# Nanobody variants against citrate lyase acyl carrier protein

The target was bacterial citrate lyase acyl carrier protein.

Target sequence: MEIVKDAVAGTLESSDALVRIGPSPEPGLHLTLESVVQAQFGEAIEHLARVTLAQLGITQAQIAIDDKGALECVLRARVQAAALRAAGKEPSEWSLPG

Starting nanobody, numbered sequentially rather than by an antibody scheme: EVQLVESGGGLVQPGGSLRLSCAASGFSISFYWDSWVRQAPGKGLEWIGRISAGGRLNYNPSLKSLVTISRDNSKNTLYLQMNSLRAEDTATYYCARTEKGFPGTEIIWGQGTTVTVSS

Modelled complex:
């Protein structure tokens, strides 16, 4: 699945995450993360986001995540929604096996 | 083809101000953390500060009263404003891209621009 436009999901509110995804001119998943729990959980959050994108078949994108303490399920849902929007998918086309 | 190119360096008088620019190509600067780092003659690297992908600023405490980092996403350009310059601010100034956001995690570097503060 190819990222074709910029898209966003989520908010900067407490217990949420704002996820931005856009096309990358470089190969690979280029992910940056800012999290209120960065020091303790930053690697796990990044890994979850990368696994989520890989499960959607996304191999080339620019991703910026601003996490305000989202639960794992919330973070996964925001990454999925942003990715599907950025790939030009309608909500009815979303397959979210989790 | 991913590049960072610094400009705006030169000779400035003590007490003067200077704005450095860092033009990015081959990537969208707004998705990354971007840092300024300097190296005075005969010294090691000194981290100045960074701007996160979300726009949050973090500065070296010893320099934060002298510098301001900003970013113009529409021009894909990072800036360093320096004020009240002193002779000890003479250095080569580099911008850098990082995906981790910590000092020492910079992967993509510019070639640097030299600032000389002298009468």
């Amino acid at each position: 699945m190819e990222i074709v436009k910029d898209a966003v999901a989520g908010t900067l509110e407490s217990s949420d995450a704002l996820v931005r995804i856009g096309p990358s001119p470089e190969p690979g998943l280029h992910l940056t993360l800012e999290s209120v729990v960065q020091a303790q959980f930053g690697e796990a959050i990044e890994h979850l986001a990368r696994v989520t994108l890989a499960q959607l078949g996304i191999t080339q994108a620019q991703i910026a995540i601003d996490d305000k303490g989202a639960l794992e399920c919330v973070l996964r849902a925001r990454v999925q929604a942003a990715a599907l929007r950025a790939a030009g998918k309608e909500p009815s086309e979303w397959s979210l096996p989790g | 083809e991913v590049q960072l190119v610094e400009s705006g360096g030169g000779l400035v008088q003590p007490g003067g101000s200077l704005r450095l620019s860092c033009a990015a190509s081959g990537f969208s600067i707004s998705f990354y953390w971007d840092s300024w780092v300097r190296q005075a003659p005969g010294k090691g690297l000194e981290w100045i500060g960074r701007i996160s992908a979300g726009g949050r600023l973090n500065y070296n405490p010893s320099l934060k009263s002298l510098v301001t980092i900003s970013r113009d996403n529409s021009k894909n350009t990072l800036y360093l404003q320096m004020n009240s310059l002193r002779a000890e601010d003479t250095a080569t100034y580099y911008c850098a891209r990082t995906e981790k956001g910590f000092p020492g995690t910079e992967i993509i570097w510019g070639q640097g621009t030299t600032v000389t503060v002298s009468s």

All structures and outcomes were computed rather than measured, so every statement about binding is a prediction drawn from a modeled interface.

## Round 1: T98S

The CDR3 mutation T98S was expected to help binding greatly. Threonine and serine both only grazed target T32, and binder A53 lost its backbone hydrogen bond to target R20. These contacts did not explain why removing a methyl group mattered so much. The variant became the best design so far.

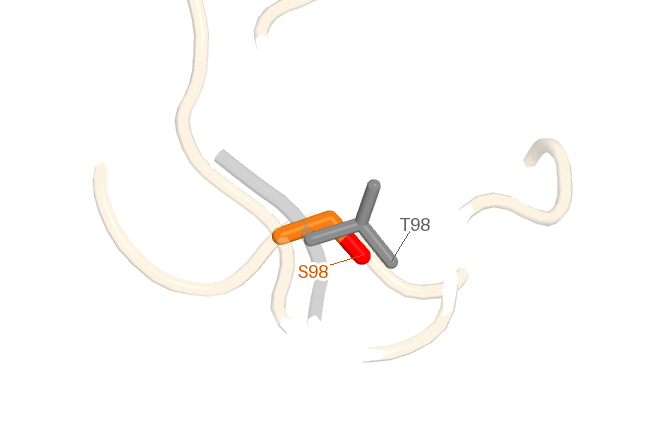
T98S is shown with the old side chain in gray and the new in orange; target residues, blue in close-ups, are too distant to appear here. In every panel, a dashed line is a polar contact in that particular model; the text goes by what most predictions agree on, which may be fewer bonds.

## Round 2: W33F

In CDR1, W33F was expected to help, and it was carried forward. Tryptophan had rested against target T32 and E34, whereas phenylalanine in this model kept only the T32 contact. A smaller ring may have fitted more easily against this target strand.

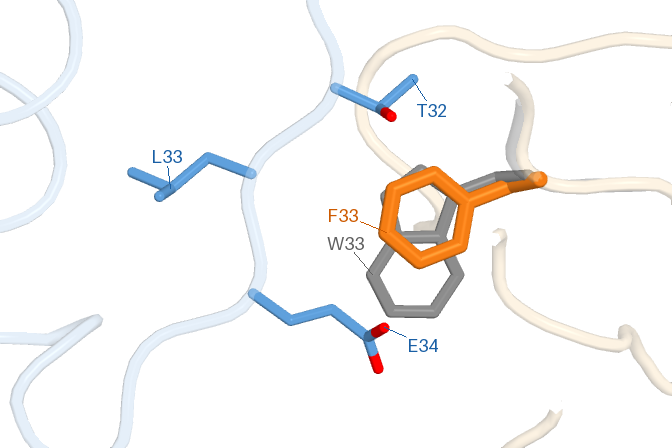
W33F is shown with target T32, L33 and E34.

## Round 3: S52Y

S52Y, in CDR2, was expected to hurt badly and was discarded. The serine's hydrogen bond to target E34 gave way to tyrosine packing on the same residue, and binder R56 stopped packing there. The acidic side chain was probably better served by a compact hydrogen-bond donor than by a bulky ring.

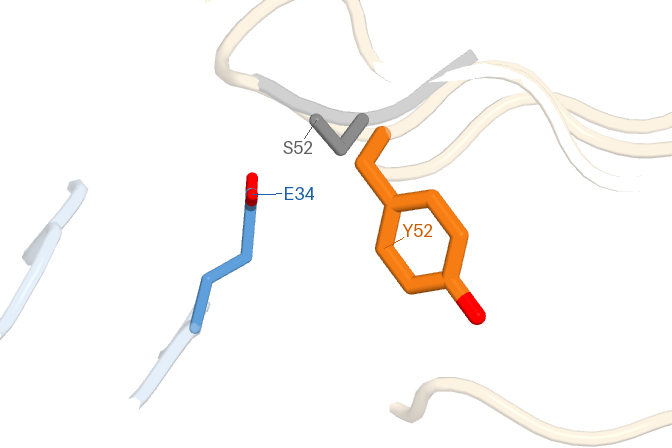
S52Y is shown beside target E34.

## Round 4: G54S

The CDR2 mutation G54S was expected to make little difference, so glycine stayed. Glycine had only brushed target E34 and D66, while serine hydrogen-bonded to E34 through both backbone and side chain. Binder R56 lost its packing against E34, however, which may have offset the new bonds.

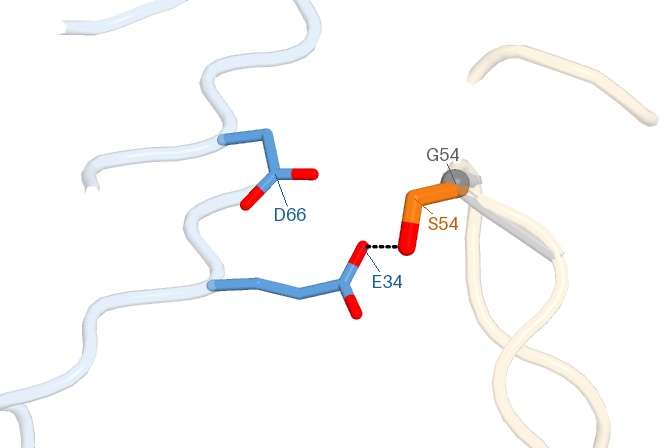
G54S is shown with target E34 and D66.

## Round 5: G26L

Placing G26L in CDR1 was expected to hurt severely, and the mutation was dropped. Glycine had lain at the edge of the interface, in faint contact with target loop residue P25. The variant could not be placed reliably on the target, so its contacts were unknown. The position may require glycine's small size or backbone freedom.

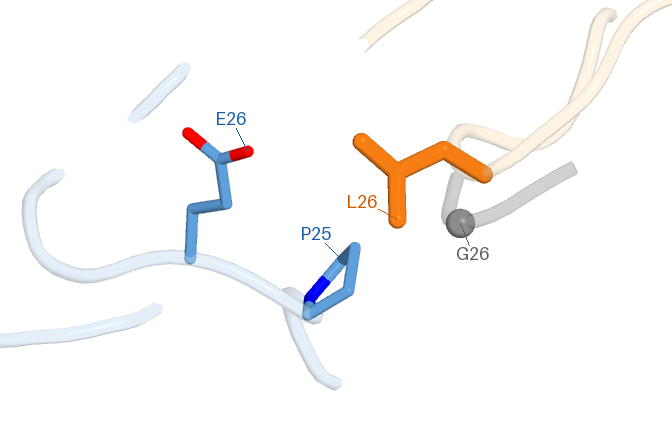
G26L is shown near target P25 and E26.

## Round 6: F33Y, N58A, K100F and I107D

Together, F33Y in CDR1, N58A in CDR2, and K100F and I107D in CDR3 were expected to hurt greatly, and the set was not kept. Beforehand, binder F33 had packed against target T32 and binder K100 had formed a salt bridge with target E46; the other two positions had no stable target contact. The variant gave no trustworthy binding pose. Removing the lysine's charge was a plausible cause, but this round could not separate the mutations.

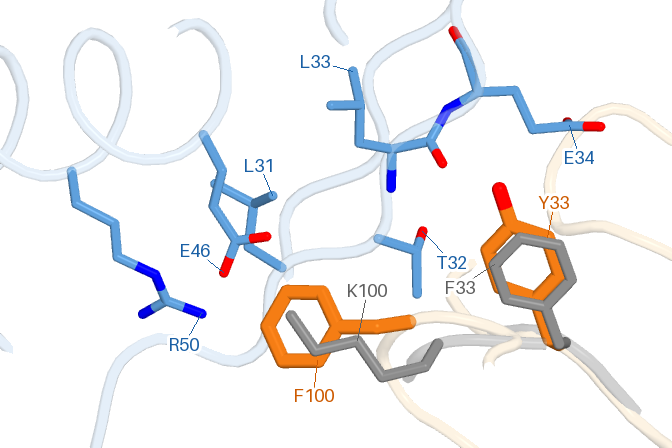
F33Y and K100F are overlaid on the earlier pose, with target residues including T32, E34, E46 and R50.

## Round 7: S52G, S98T, K100F and T105S

Combining S52G in CDR2 with S98T, K100F and T105S in CDR3 was expected to hurt substantially, leaving the best design so far unchanged. Binder G52 gave up the hydrogen bond to target E34, S98T undid the favorable mutation of round 1, and position 105 remained without a lasting contact.

Binder F100 traded the salt bridge for a backbone-to-backbone hydrogen bond with target L31 and packing against target L31, T32, L33, Q38, G42 and E46. That broad contact did not rescue the combination, although no single mutation could be blamed.

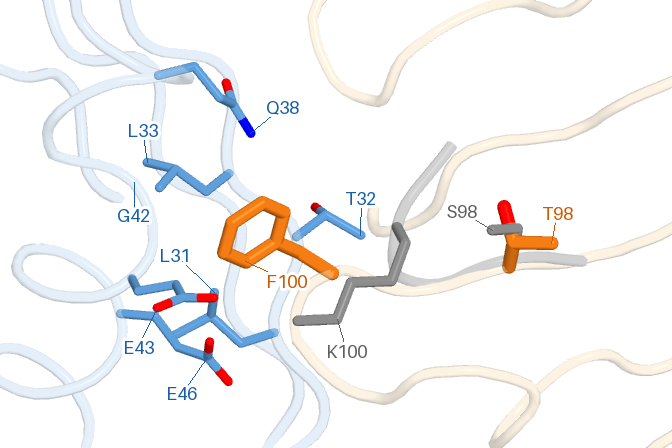
K100F and S98T are shown with target residues including L31, T32, L33 and E46.

## Round 8: G26R, S28L, F31I and G54Y

G26R, S28L and F31I in CDR1, with G54Y in CDR2, were expected to hurt heavily and were set aside. Binder F31 had been seated against target R20, I21, Q62, I63 and A64. The other positions had made only glancing contacts: G26 with target P25, S28 with target Q62, and G54 with target E34 and D66. No dependable pose emerged for the variant. Either losing the ring or adding bulk at the small residues could have been responsible.

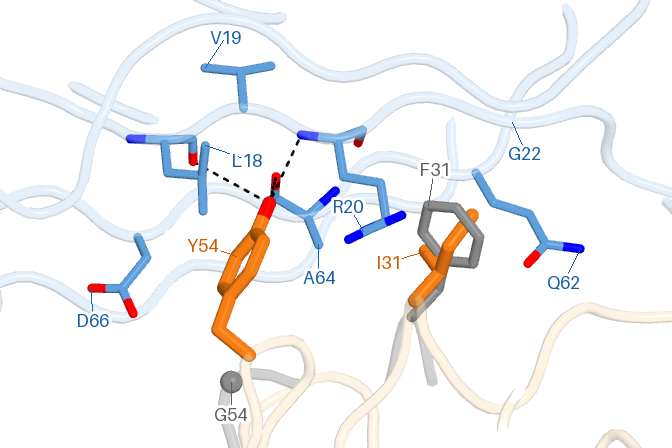
F31I and G54Y are shown with target residues including R20, Q62, A64 and D66.

## Round 9: D34M, G54S, N58A and I107D

D34M in CDR1, G54S and N58A in CDR2, and I107D in CDR3 were jointly expected to help, and all four entered the best design so far. Only S54 engaged the target steadily, again forming backbone and side-chain hydrogen bonds to target E34 while binder R56 lost its packing there.

Because G54S alone had been neutral, the gain probably involved at least one of the other mutations. An effect on the nanobody's own packing or loop shape was possible, but the contacts did not reveal the cause.

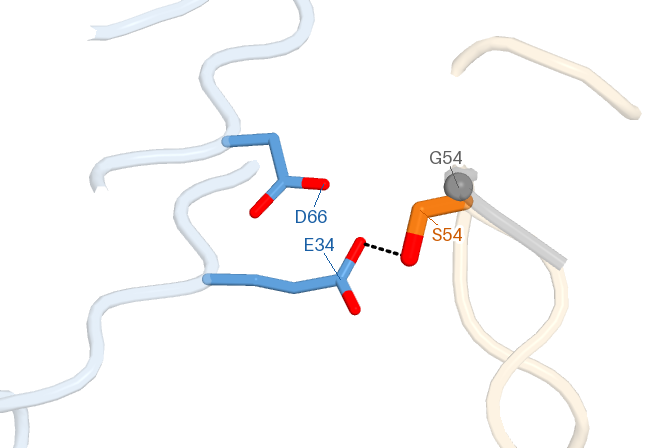
G54S is shown alongside target E34 and D66.

## Round 10: F31D

F31D, in CDR1, was expected to hurt sharply, so phenylalanine was retained. It had covered the strand surface formed by target R20, I21, Q62, I63 and A64, with its backbone hydrogen-bonded to target T32. With aspartate, the binding pose became uncertain. A short, charged side chain was probably unable to replace the ring's packing and would be costly to bury.

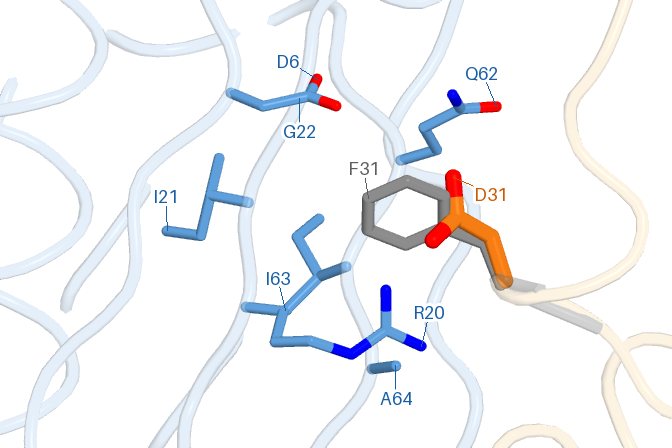
F31D is overlaid on the earlier pose, with target residues including R20, I21, Q62, I63 and A64.

## Round 11: F33Y

On its own, the CDR1 mutation F33Y was expected neither to help nor to hurt appreciably, and it was not adopted. In the best design so far, F33 lay against target T32 and E34. Tyrosine kept the T32 contact and exchanged the E34 packing for a hydrogen bond to the backbone of target L33. The trade appeared even, suggesting that either single ring suited this site.

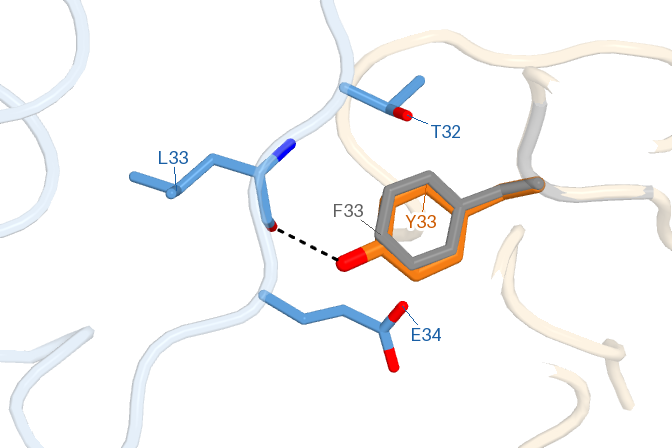
F33Y is shown with target T32, L33 and E34.

## Round 12: M34D, S54G, R56G and K100F

A variant carrying M34D in CDR1, S54G and R56G in CDR2, and K100F in CDR3 was expected to hurt binding greatly and was rejected. Binder M34 had made no stable target contact, but S54 had hydrogen-bonded to target E34. Binder R56 had formed salt bridges with target E34 and D66, despite the nearby positive charge of target K68, and binder K100 had paired with target E46.

The variant could not be positioned with confidence. Stripping positive charges that faced acidic residues was a likely contributor, though the individual effects were unresolved.

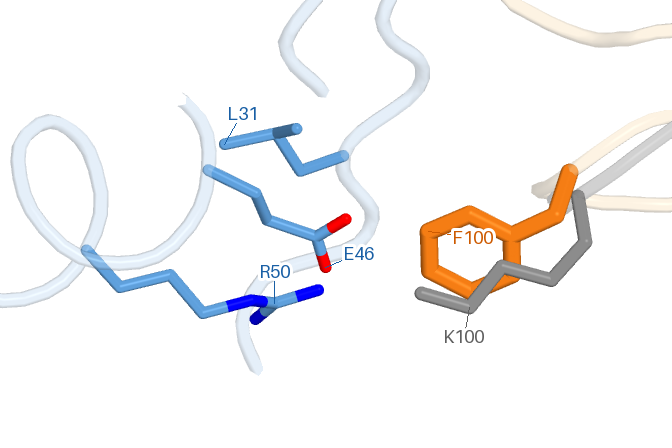
K100F is overlaid on the earlier pose, with target L31, E46 and R50.

## Round 13: K100Y

The single CDR3 mutation K100Y was expected to hurt badly, and lysine stayed. Its salt bridge to E46, on a target helix, was reduced to a marginal contact by tyrosine. Neighboring binder E99 also lost its hydrogen bond and packing with target H30. The result pointed to a need for positive charge here, consistent with the poor showing of every combination containing K100F.

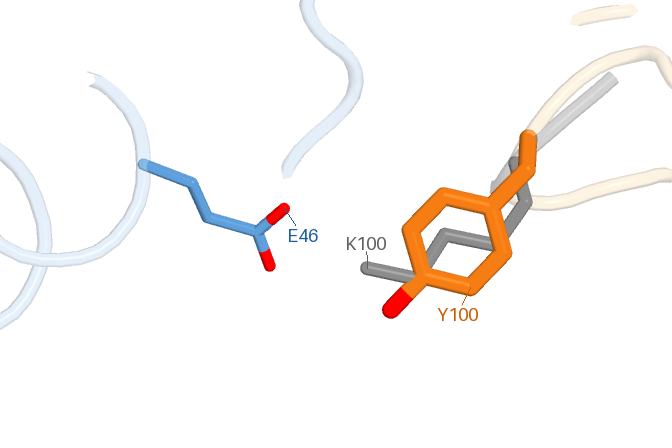
K100Y is shown beside target E46.

## Round 14: A53N

A53N, in CDR2, was expected to hurt and was not carried forward. Alanine had only skimmed target R20, T32, E34 and A64. Asparagine hydrogen-bonded to the backbones of target T32 and I65 and to the T32 side chain, and it packed against T32 and A64.

Its binder neighbors changed too: S54 gained packing with target D66 and R56 with target E34, while S52 lost its packing and S54 its backbone hydrogen bond with E34. Disturbing that arrangement, or burying a polar amide, may have cost more than the added contacts returned.

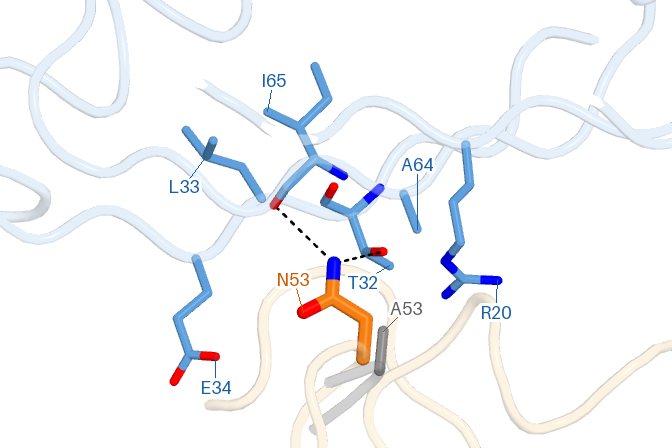
A53N is shown with target residues including T32, E34, A64 and I65.

## Round 15: R97H

In CDR3, R97H was expected to hurt severely, so arginine was kept. It had formed a salt bridge with target loop residue E26, whereas histidine found no steady partner. Binder E99 again lost its hydrogen bond and packing with target H30. Shorter and mostly uncharged, histidine probably could not replace the arginine's hold on that loop.

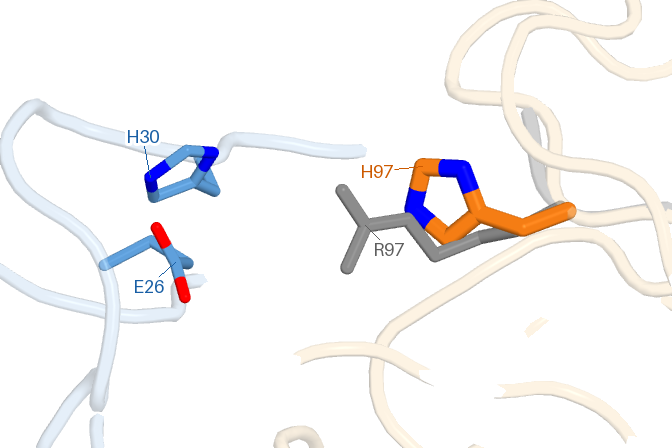
R97H is shown with target E26 and H30.

## Round 16: S54N

The CDR2 mutation S54N was expected to leave binding essentially unchanged, and serine remained. Asparagine kept a side-chain hydrogen bond to target E34, lost the backbone one, and packed against target D66. Binder A53 regained its backbone hydrogen bond to target R20, and binder R56 its packing with E34. As in round 4, rearranged contacts brought no clear advantage.

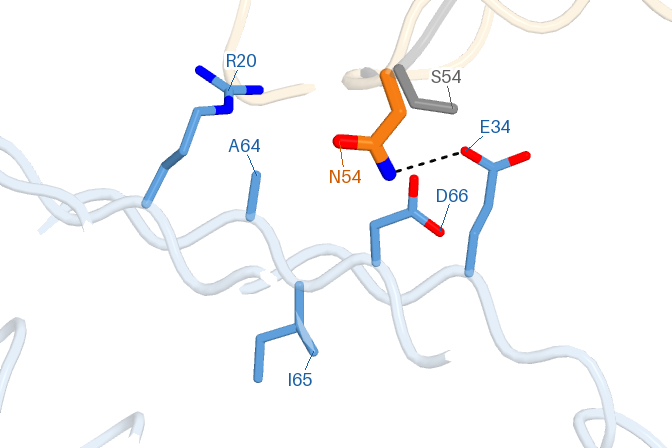
S54N is shown with target residues including R20, E34 and D66.

## The design carrying W33F, D34M, G54S, N58A, T98S and I107D

The best design overall came from round 9. Relative to the starting nanobody, its six mutations together were expected to help binding greatly, and its interface was modeled with confidence.

Final sequence: EVQLVESGGGLVQPGGSLRLSCAASGFSISFYFMSWVRQAPGKGLEWIGRISASGRLAYNPSLKSLVTISRDNSKNTLYLQMNSLRAEDTATYYCARSEKGFPGTEDIWGQGTTVTVSS

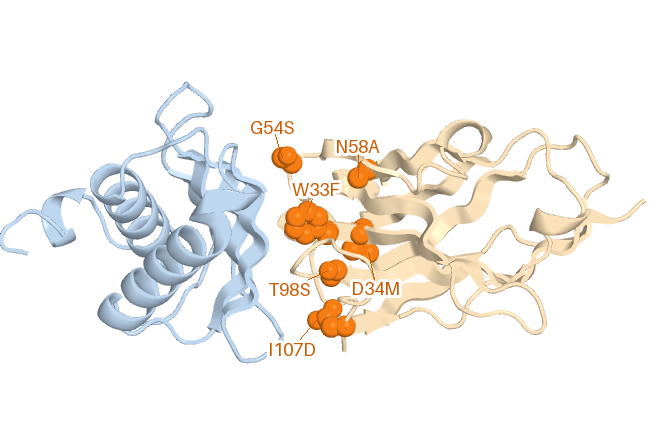
The whole final complex is shown with the target in pale blue, the binder in pale orange and the side chains that differ from the start as orange spheres.

## What the predictions favored

The predictions favored aromatic packing on the target's strands, combined with positive charges facing its acidic residues. In CDR1, F31 covered the patch around target R20, I21 and Q62 to A64, and Y32, which was never varied, met target H30 and Q62. At binder position 33, phenylalanine outperformed tryptophan against target T32, and tyrosine did about as well as phenylalanine.

In CDR3, single mutations supported keeping R97 opposite target E26 and K100 opposite target E46; replacing either also cost the contact between binder E99 and target H30. Serine was strongly preferred to threonine at binder position 98, for reasons the contacts left open.

In CDR2, the models favored small residues near target E34: a hydrogen-bonding serine at 52 and alanine at 53, with glycine, serine or asparagine tolerated at 54. Binder R56 bridged target E34 and D66, but it was only tested in combination, as were binder M34, A58 and D107.

The binder changes to avoid, by these predictions, were bulk at positions 26 and 52, aspartate at 31, asparagine at 53, and loss of the CDR3 salt bridges. Additional contacts alone did not reliably signal better predicted binding.